Mutations in a nanobody designed against a Kiloniella lipoprotein domain

The target is the lipoprotein SmpA/OmlA domain-containing protein from Kiloniella.

Target sequence: MTRFKLLTQLLTVSGFLFLPINNIAFANPINPYPEKIKEALVKYNIDESKITSQKTIRDFRNKRRIFGYDTYIWFEDCKGYLQIVQHRFGRVDQIYTIGECKFPGIESF

Starting nanobody, numbered sequentially along its chain: EVQLVESGGGLVQPGGSLTLSCAASGFTVEDYLMAWYRQAPGKKRELVAGIPPYVGPLYMDSVKGRFTISRDNAKNSVYLQMNSLRAEDTAVYYCARLDPDPDRHKPEIHWGQGTLVTVSS

Modelled complex:
Amino acid sequence: MTRFKLLTQLLTVSGFLFLPINNIAFANPINPYPEKIKEALVKYNIDESKITSQKTIRDFRNKRRIFGYDTYIWFEDCKGYLQIVQHRFGRVDQIYTIGECKFPGIESF
Amino acid sequence: EVQLVESGGGLVQPGGSLTLSCAASGFTVEDYLMAWYRQAPGKKRELVAGIPPYVGPLYMDSVKGRFTISRDNAKNSVYLQMNSLRAEDTAVYYCARLDPDPDRHKPEIHWGQGTLVTVSS
């Protein structure tokens, strides 16, 4: 089944909008539940001052409705990113890293 | 059925270039996190480069500046352009699709069969 992921025109595309994580409360029209991202970062003791870029995309699994939200977070001190996968109502379903970023309690792939 | 078929591997001299291709079927590459991994003899399979949906690519330090991952949605294919090849780049290279799996706490990874790259004088 073909999946379609809608990427909005807002300036988070390609990851060059350097907003500190505490600026997540500013409007982010792609992720309606940004507080759940903050909660996850706090839970795993992730140093928000190290974040260089953050990007959320909408996941449309069958082109009819939003399946969820995938948030990618990059850090200045490691190669790779943290991926936070949210249900369409904001619950964090998965958190893991891709590449060389390591955080206690978070599995890497 | 999800299928990933790699091609373009071969023997190349140090400093040479190769382009690896990954032809995908059963899904649209645009919609998924696609990646190249490699496995050298006696080593664990390791990430080389990744290309998430609609965001910029990711490269490991060992290949940054030399390798480029790209996607051609019209051909439903992913590529790895490898330049300035070194002996330590010798490995079997695997195309992968990484799925979030909401019923598990880790992604499901779909692998291709691999293509061998040998960098030798």
């Amino acid at each position: 089944m073909t999946r379609f992921k809608l990427l909005t025109q807002l300036l988070t595309v390609s990851g060059f909008l350097f907003l500190p994580i505490n600026n997540i409360a500013f409007a982010n029209p792609i992720n309606p539940y940004p507080e759940k991202i903050k909660e996850a970062l706090v839970k795993y003791n992730i140093d928000e001052s190290k974040i260089t870029s953050q990007k959320t995309i909408r996941d449309f699994r069958n082109k009819r409705r939003i399946f969820g939200y995938d948030t990618y977070i990059w850090f200045e001190d490691c190669k790779g990113y943290l991926q936070i996968v949210q249900h369409r109502f904001g619950r964090v379903d998965q958190i893991y890293t891709i590449g060389e970023c390591k955080f206690p309690g978070i599995e890497s792939f | 059925e999800v299928q990933l078929v790699e091609s373009g591997g071969g023997l190349v001299q140090p400093g040479g270039s190769l382009t690896l291709s990954c032809a995908a079927s059963g899904f649209t590459v645009e919609d998924y996190l696609m990646a190249w991994y490699r496995q050298a003899p006696g080593k664990k399979r390791e990430l080389v480069a990744g290309i998430p949906p609609y965001v910029g690519p990711l490269y490991m330090d060992s290949v940054k500046g030399r390798f480029t991952i790209s996607r051609d949605n019209a051909k439903n294919s992913v590529y790895l352009q490898m330049n300035s090849l070194r002996a330590e780049d010798t490995a079997v290279y695997y195309c992968a699709r990484l799925d979030p799996d909401p019923d598990r706490h880790k992604p499901e990874i779909h692998w291709g069969q691999g293509t061998l790259v040998t960098v030798s004088s």

All structures and outcomes are computed rather than measured, with each effect drawn from a comparison of predicted interfaces.

Step 1 changes the binder's CDR1 and CDR3 with Y32A+L98I. The starting design has no reliable placement on the target, so neither original residue has assignable contacts. If the pair is introduced, the predicted verdict for binding is essentially no change. The variant is also unplaced: removing an aromatic ring and shifting an aliphatic branch yields no defined interface, and the mutations are dropped.

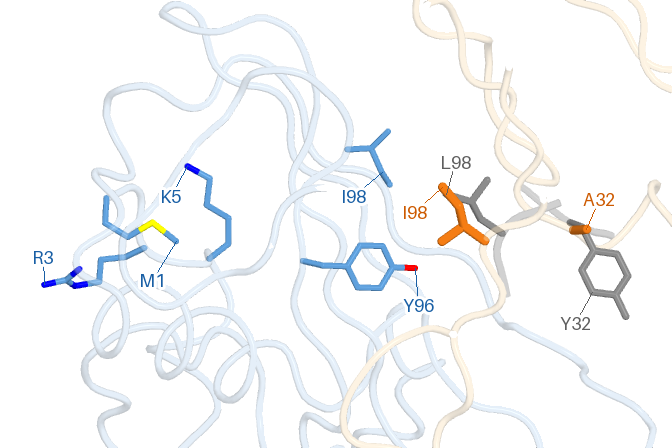
Binder mutations Y32A+L98I, with old side chains in gray, new ones in orange, and target M1, R3, K5, Y96 and I98 in blue. Dashes in these pictures mark polar contacts in a single prediction; some don't hold up in repeat predictions, and the text doesn't count them.

Step 2 applies Y32V+Y54L+D99E to the starting design, replacing two tyrosines with aliphatic residues and lengthening a CDR3 acid, all without known partners. Given these mutations, the binder is expected to bind much as before. Its position remains uncertain, leaving no contacts to interpret, and the starting design is retained.

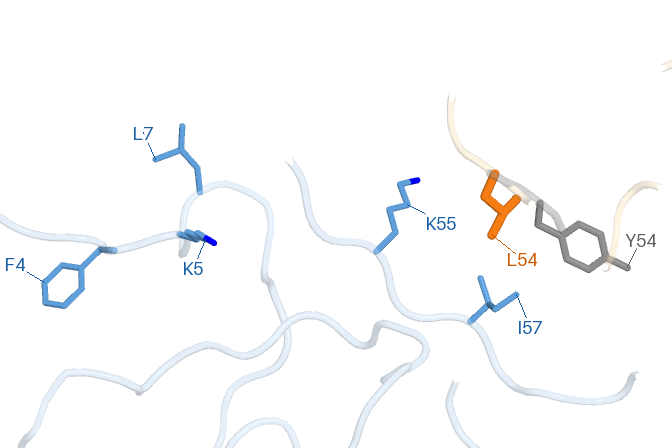
Binder mutation Y54L with target F4, K5, L7, K55 and I57.

Step 3 introduces P53V+I109L, in CDR2 and CDR3, again at residues with no established contacts. When binding is assessed, the variant is predicted to bind more strongly than the starting design. A defined complex emerges, with binder V53 against target R61 and binder L109 against target F109. Losing proline may free the CDR2 backbone, and leucine may fit the aromatic ring better, although the two effects are not separated. This variant becomes the best design so far.

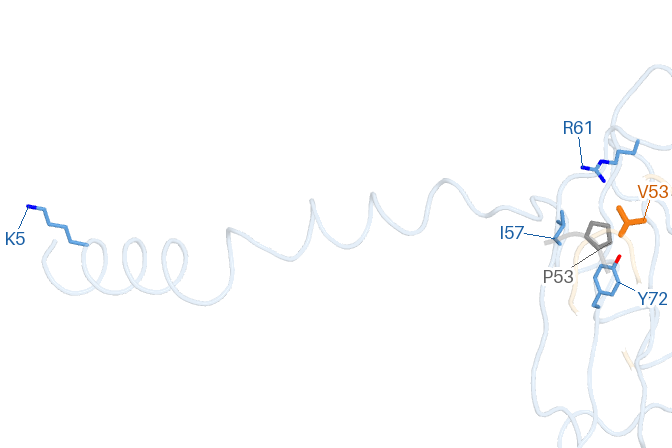
Binder mutation P53V with target K5, I57, R61 and Y72.

Step 4 tests L33M+P107E. Binder L33 rests on target I98, and binder P107 lies against target Y96 and F109. The mutant is expected to bind far less avidly than the best design so far. It can no longer be placed reliably and is discarded. A carboxylate is plausibly a poor match for two aromatic rings, though the flexible methionine may also contribute.

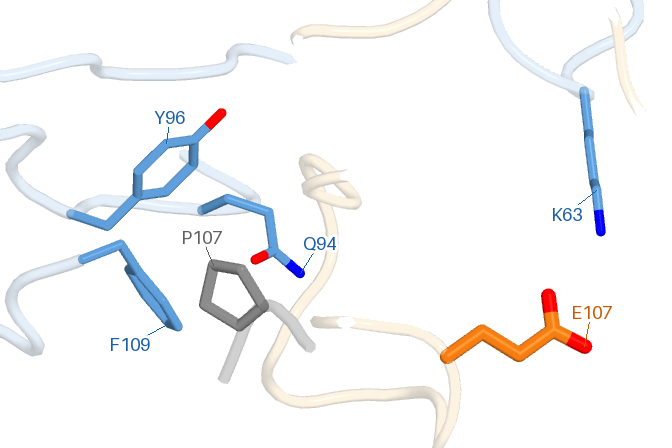
Binder mutation P107E, overlaid on the earlier design's pose, with target K63, Q94, Y96 and F109.

Step 5 makes R104Q+P107A in CDR3. Binder R104 only grazes target D93 and Q94, while binder P107 meets target Y96 and F109. In summary, the prediction is a neutral change. Binder Q104 has no persistent partner, and A107 keeps both aromatic contacts. Alongside step 4, this suggests that position 107 accepts a small nonpolar residue without requiring the proline ring. Neither mutation is kept.

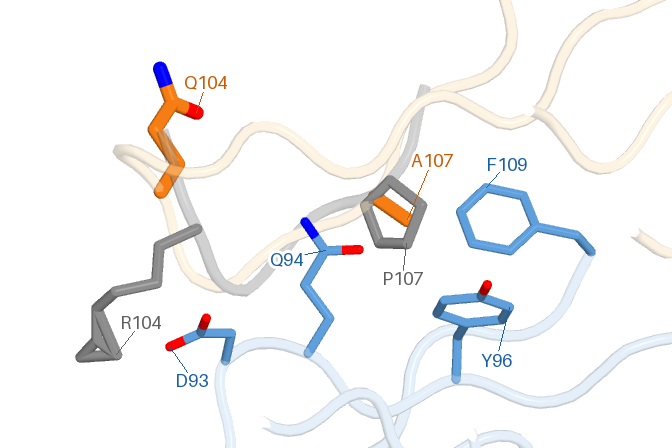
Binder mutations R104Q+P107A with target D93, Q94, Y96 and F109.

Step 6 combines Y54F+L98I. Binder Y54 sits among target I57, D59, R61 and Y72 and hydrogen bonds to D59; binder L98 contacts target Y96 and F109. If these mutations are introduced, the computed verdict is a large impairment. The variant has no dependable pose and is rejected. Phenylalanine lacks the hydroxyl that can donate a hydrogen bond to aspartate, and isoleucine moves bulk toward the backbone, so either could be responsible.

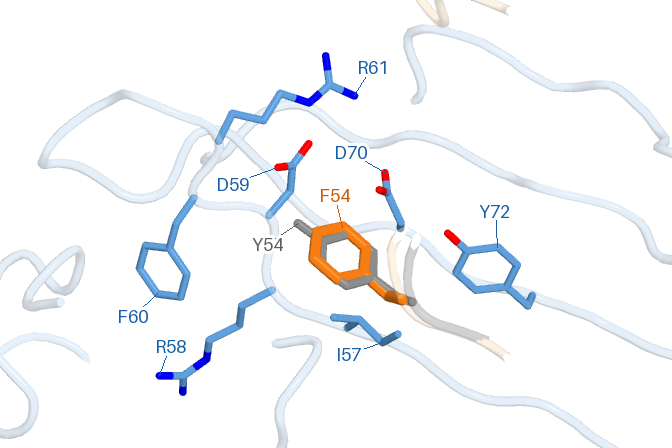
Binder mutation Y54F with target I57, D59, R61, D70 and Y72.

Step 7 examines E30D+L58F. Binder E30, in CDR1, brushes target R61, and binder L58, in CDR2, lies against target G80 and I98. With this pair, the binder is predicted to bind worse. Its placement becomes uncertain, and the pair is set aside. A rigid phenyl ring may be hard to fit so near the target backbone, but an effect of the shorter acid cannot be excluded.

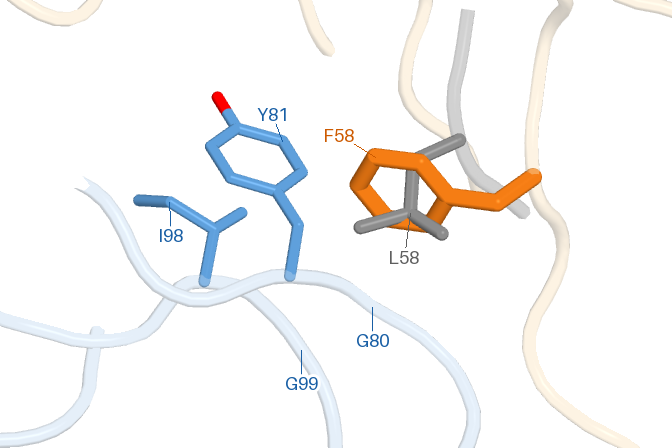
Binder mutation L58F with target G80, Y81, I98 and G99.

Step 8 alters CDR2 with P52L+Y54F. Binder P52 leans on target Y81, while binder Y54 bonds to target D59 and touches I57, R61 and Y72. On assessment, the variant's modelled binding is far weaker than that of the best design so far. No trustworthy complex forms, and it is dropped. Both Y54F variants fare poorly, consistent with a useful hydroxyl, although replacing proline could itself reshape the loop.

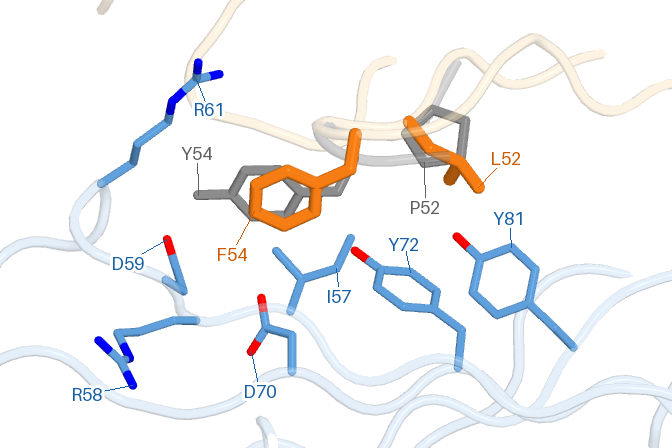
Binder mutations P52L+Y54F, overlaid on the earlier design's pose, with target I57, D59, R61, Y72 and Y81.

Step 9 introduces L33F+P100L+E108Y. Binder L33 contacts target I98, binder P100 just reaches target Q94, and binder E108 has no regular partner. The mutant is expected to bind far more avidly than the best design so far. Binder F33 stays on target I98, L100 settles against target Y96, and Y108 lightly touches target F109. Binder Y54 also gains contact with target D70, and binder P107 with target Q94, while the backbone of binder D101 loses a hydrogen bond to that glutamine. Fuller coverage of the target's hydrophobic surface probably outweighs the lost bond, though no single mutation can be credited. All three are carried forward.

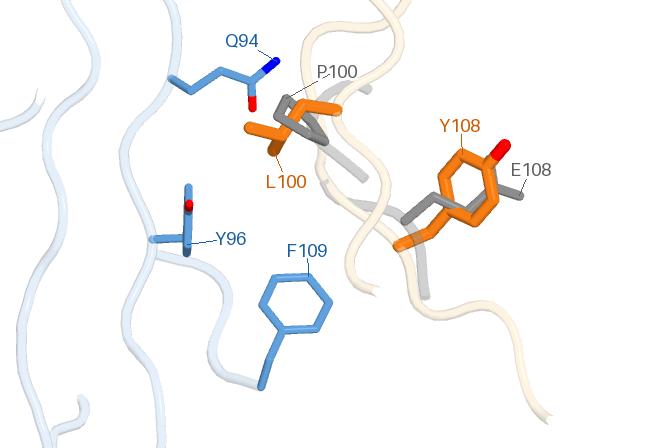
Binder mutations P100L+E108Y with target Q94, Y96 and F109.

Step 10 tests L58M+Y108W. Binder L58 now nestles among target K79, G80, Y81 and I98, and binder Y108 skims target F109. The predicted result, in short, is a setback. Binder M58 retains target Y81 and I98 but loses K79 and G80, while binder W108 remains marginal despite its larger ring. Branched leucine may fill this site better than linear methionine, although the mutation is not isolated. The pair is not adopted.

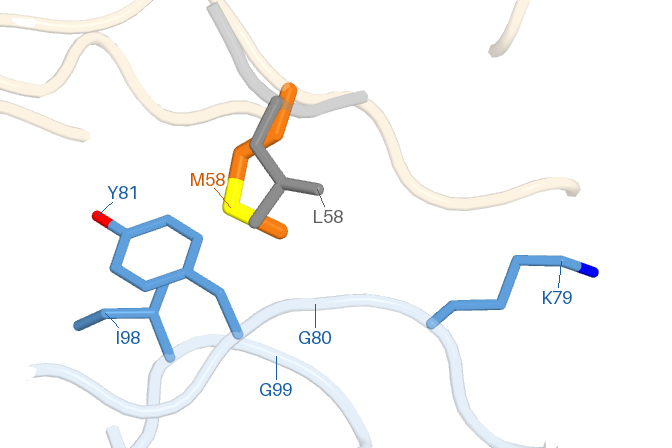
Binder mutation L58M with target K79, G80, Y81, I98 and G99.

Step 11 makes R104K+L109I, restoring the starting residue at position 109. Binder R104 has no lasting target contact, whereas binder L109 rests on target F109. If the pair is introduced, the predicted verdict is a severe impairment. Binder K104 remains unengaged, and I109 still meets target F109. Elsewhere, binder Y54 loses target D70 and Y72, and binder L98 loses target Y96. Binder M60 and D61 gain contacts with target G99 and K79, respectively, and binder D101 forms a salt bridge with target R61. Isoleucine's branching may shift the binder away from useful aromatic contacts, an inference consistent with step 3. The variant is discarded.

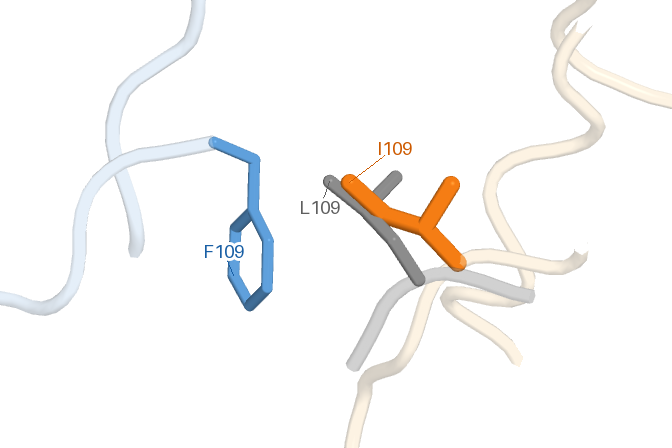
Binder mutation L109I with target F109.

Step 12 applies F33W+Y54M. Binder F33 covers target I98, and binder Y54 contacts target I57, D59, D70 and Y72, with its hydrogen bond to D59. Given these mutations, the binder is expected to bind much worse. The pose becomes unreliable, and neither is retained. Methionine supplies neither the ring nor the hydroxyl of tyrosine, and tryptophan may be too bulky at position 33.

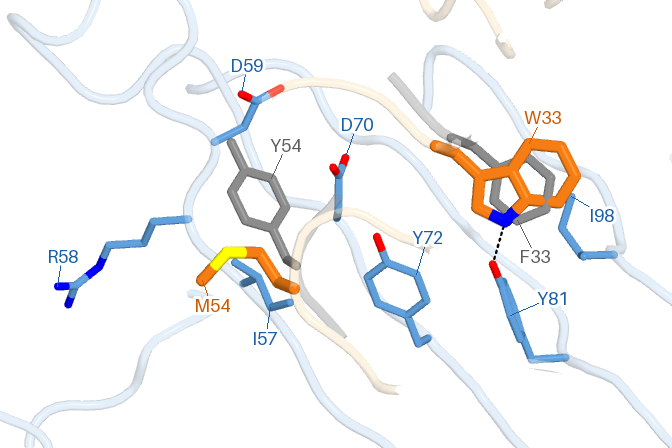
Binder mutations F33W+Y54M with target I57, D59, D70, Y72, Y81 and I98.

Step 13 examines E30S+V55I. Binder E30 has no consistent partner, and binder V55, in CDR2, lies against target Y72 and W74. Assessed for binding, the variant is predicted to be about as strong as the best design so far. Binder S30 stays free, I55 adds target Y81, and binder M60 reaches target G99, but binder Y54 loses target Y72. These gains and losses may cancel, and the pair is not kept.

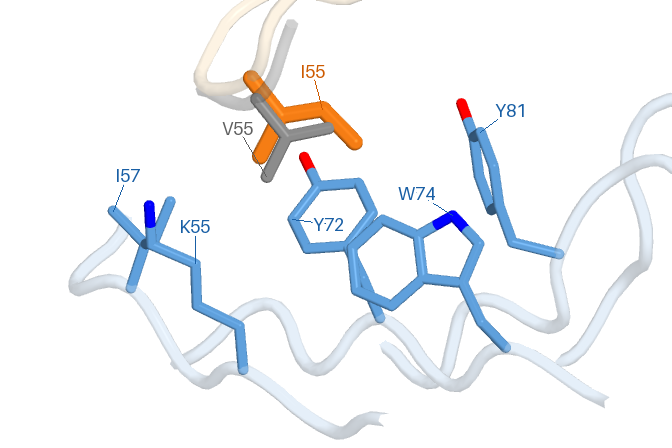
Binder mutation V55I with target K55, I57, Y72, W74 and Y81.

Step 14 combines Y54I+L58F. Binder Y54 occupies the site formed by target I57, D59, D70 and Y72, and binder L58 that formed by target K79, G80, Y81 and I98. By prediction, the mutant should bind far less avidly than the best design so far. It finds no convincing placement and is rejected. Losing the tyrosine's hydrogen bond and crowding position 58 are both plausible causes, in line with earlier steps.

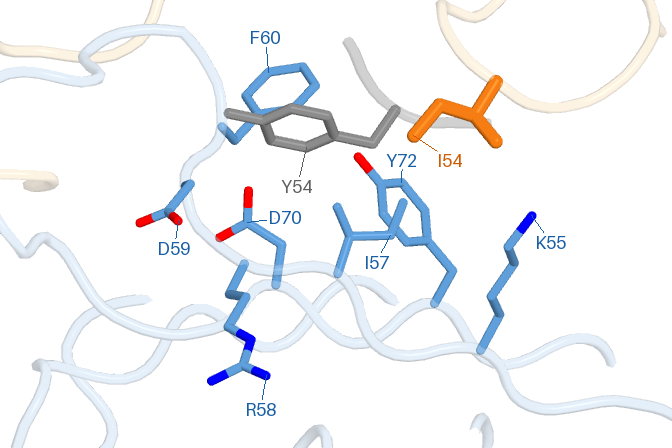
Binder mutation Y54I with target I57, D59, D70 and Y72.

Step 15 removes two binder acids with E30S+D99V; neither is in sustained contact with the target. In summary, the computed outcome is an improvement. Binder S30 and V99 also lack stable partners, but binder D31 and V53 now lie against target R61. Direct contacts at the mutated positions do not explain the gain, which may reflect altered loop shape or charge. The neutral result with E30S in step 13 hints at D99V without isolating it. Both mutations are carried forward.

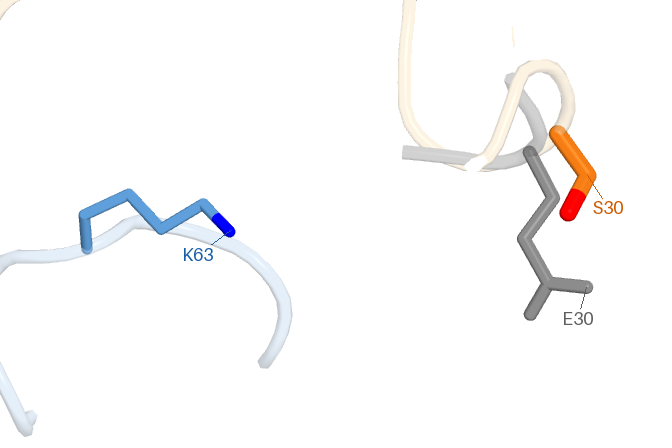
Binder mutation E30S with target K63.

Step 16 introduces F33P+L100P, where binder F33 contacts target I98 and binder L100 contacts target Y96. With these substitutions, the modelled verdict for binding is a large impairment. The complex is no longer well defined, and the variant is dropped. Proline offers less hydrophobic reach and restricts the backbone, so it probably weakens these contacts or distorts the loops that present them.

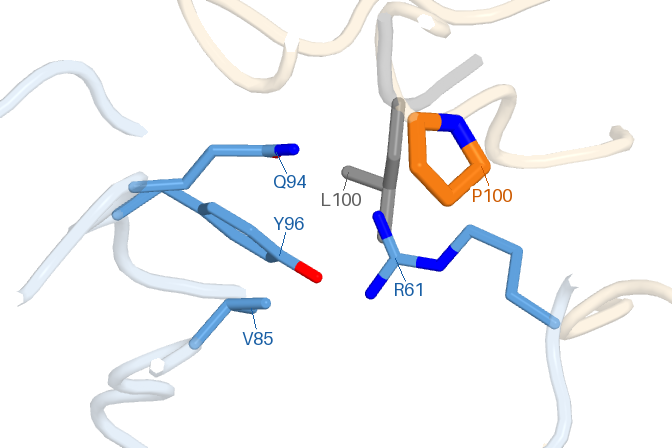
Binder mutation L100P with target R61, V85, Q94 and Y96.

Step 17 changes CDR3 with P102A+Y108R+L109V. Binder P102 rests against target R64, while binder L109 and, marginally, Y108 touch target F109. If given all three, the binder is predicted to bind far worse. Its position cannot be assigned with confidence, and the set is discarded. Smaller side chains at 102 and 109 may leave gaps, and arginine adds charge beside a nonpolar patch, but their shares are unknown.

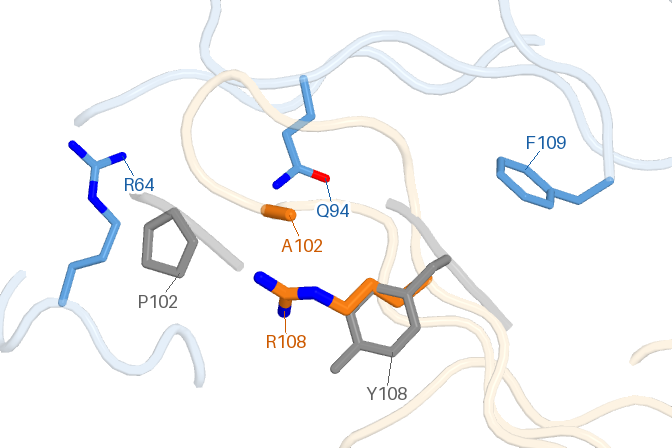
Binder mutations P102A+Y108R, overlaid on the earlier design's pose, with target R64, Q94 and F109.

Step 18 tests V55W+L100V+Y108L. Binder V55 meets target Y72 and W74, binder L100 meets target Y96, and binder Y108 grazes target F109. When binding is assessed, the variant is predicted to be weaker than the best design so far. Binder W55 additionally reaches target K55 and I57, V100 keeps target Y96, and binder L108 disengages. Target R61 gains binder P102 but loses binder V53 and D31, including the hydrogen bond to the D31 backbone. The large indole may displace neighboring loops, or the smaller CDR3 residues may fit less closely. The mutations are not retained.

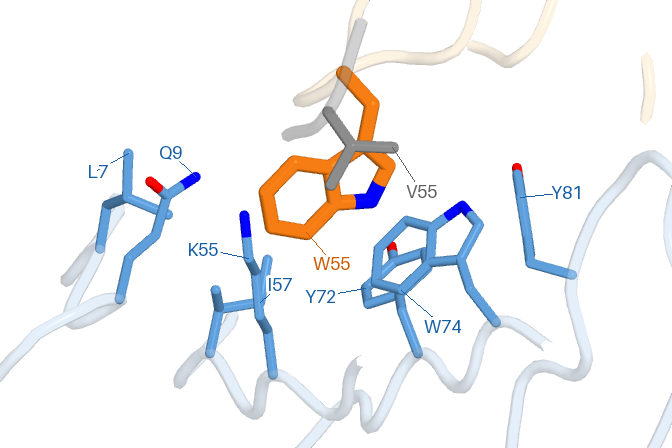
Binder mutation V55W with target K55, I57, Y72, W74 and Y81.

The best design overall comes from step 15 and carries E30S+L33F+P53V+D99V+P100L+E108Y+I109L. It has a confidently modelled interface and is predicted to bind far better than the starting design.

Final sequence: EVQLVESGGGLVQPGGSLTLSCAASGFTVSDYFMAWYRQAPGKKRELVAGIPVYVGPLYMDSVKGRFTISRDNAKNSVYLQMNSLRAEDTAVYYCARLVLDPDRHKPYLHWGQGTLVTVSS

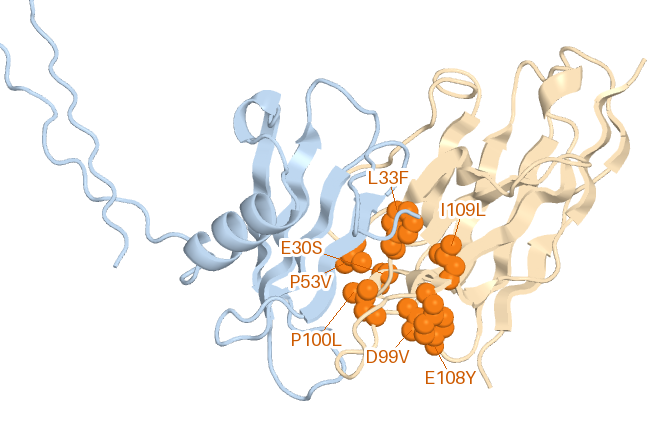
The whole final complex, with the target in pale blue, the binder in pale orange, and side chains that differ from the start as orange spheres.

The predictions favor a binder that covers target Y96, I98 and F109 with hydrophobic side chains. Binder F33 lies on target I98, while binder L98, L100, P107 and L109, helped by framework Y37, cover the two rings. Position 107 appears to accept alanine as well as proline. In CDR2, the favored residues are tyrosine at 54, which hydrogen bonds to target D59 amid I57, R61 and Y72, valine or isoleucine at 55 against target Y72 and W74, and leucine at 58 against target K79, G80 and I98. Binder P52 meets target Y81, and binder D31 and V53 engage target R61. Salt bridges from binder D61 to target K79 and from binder K106 to target E107 accompany these contacts, although their value is untested.

Because every variant carries several mutations, the cautions remain inferences. The predictions disfavor replacing binder Y54, exchanging L58 for phenylalanine or methionine, placing beta-branched residues at 98 or 109, putting an acid at 107, and using proline at 33 or 100. Variants with tryptophan at 33, 55 or 108 also fare worse, so the predictions favor closely fitting hydrophobic side chains over the largest available ones.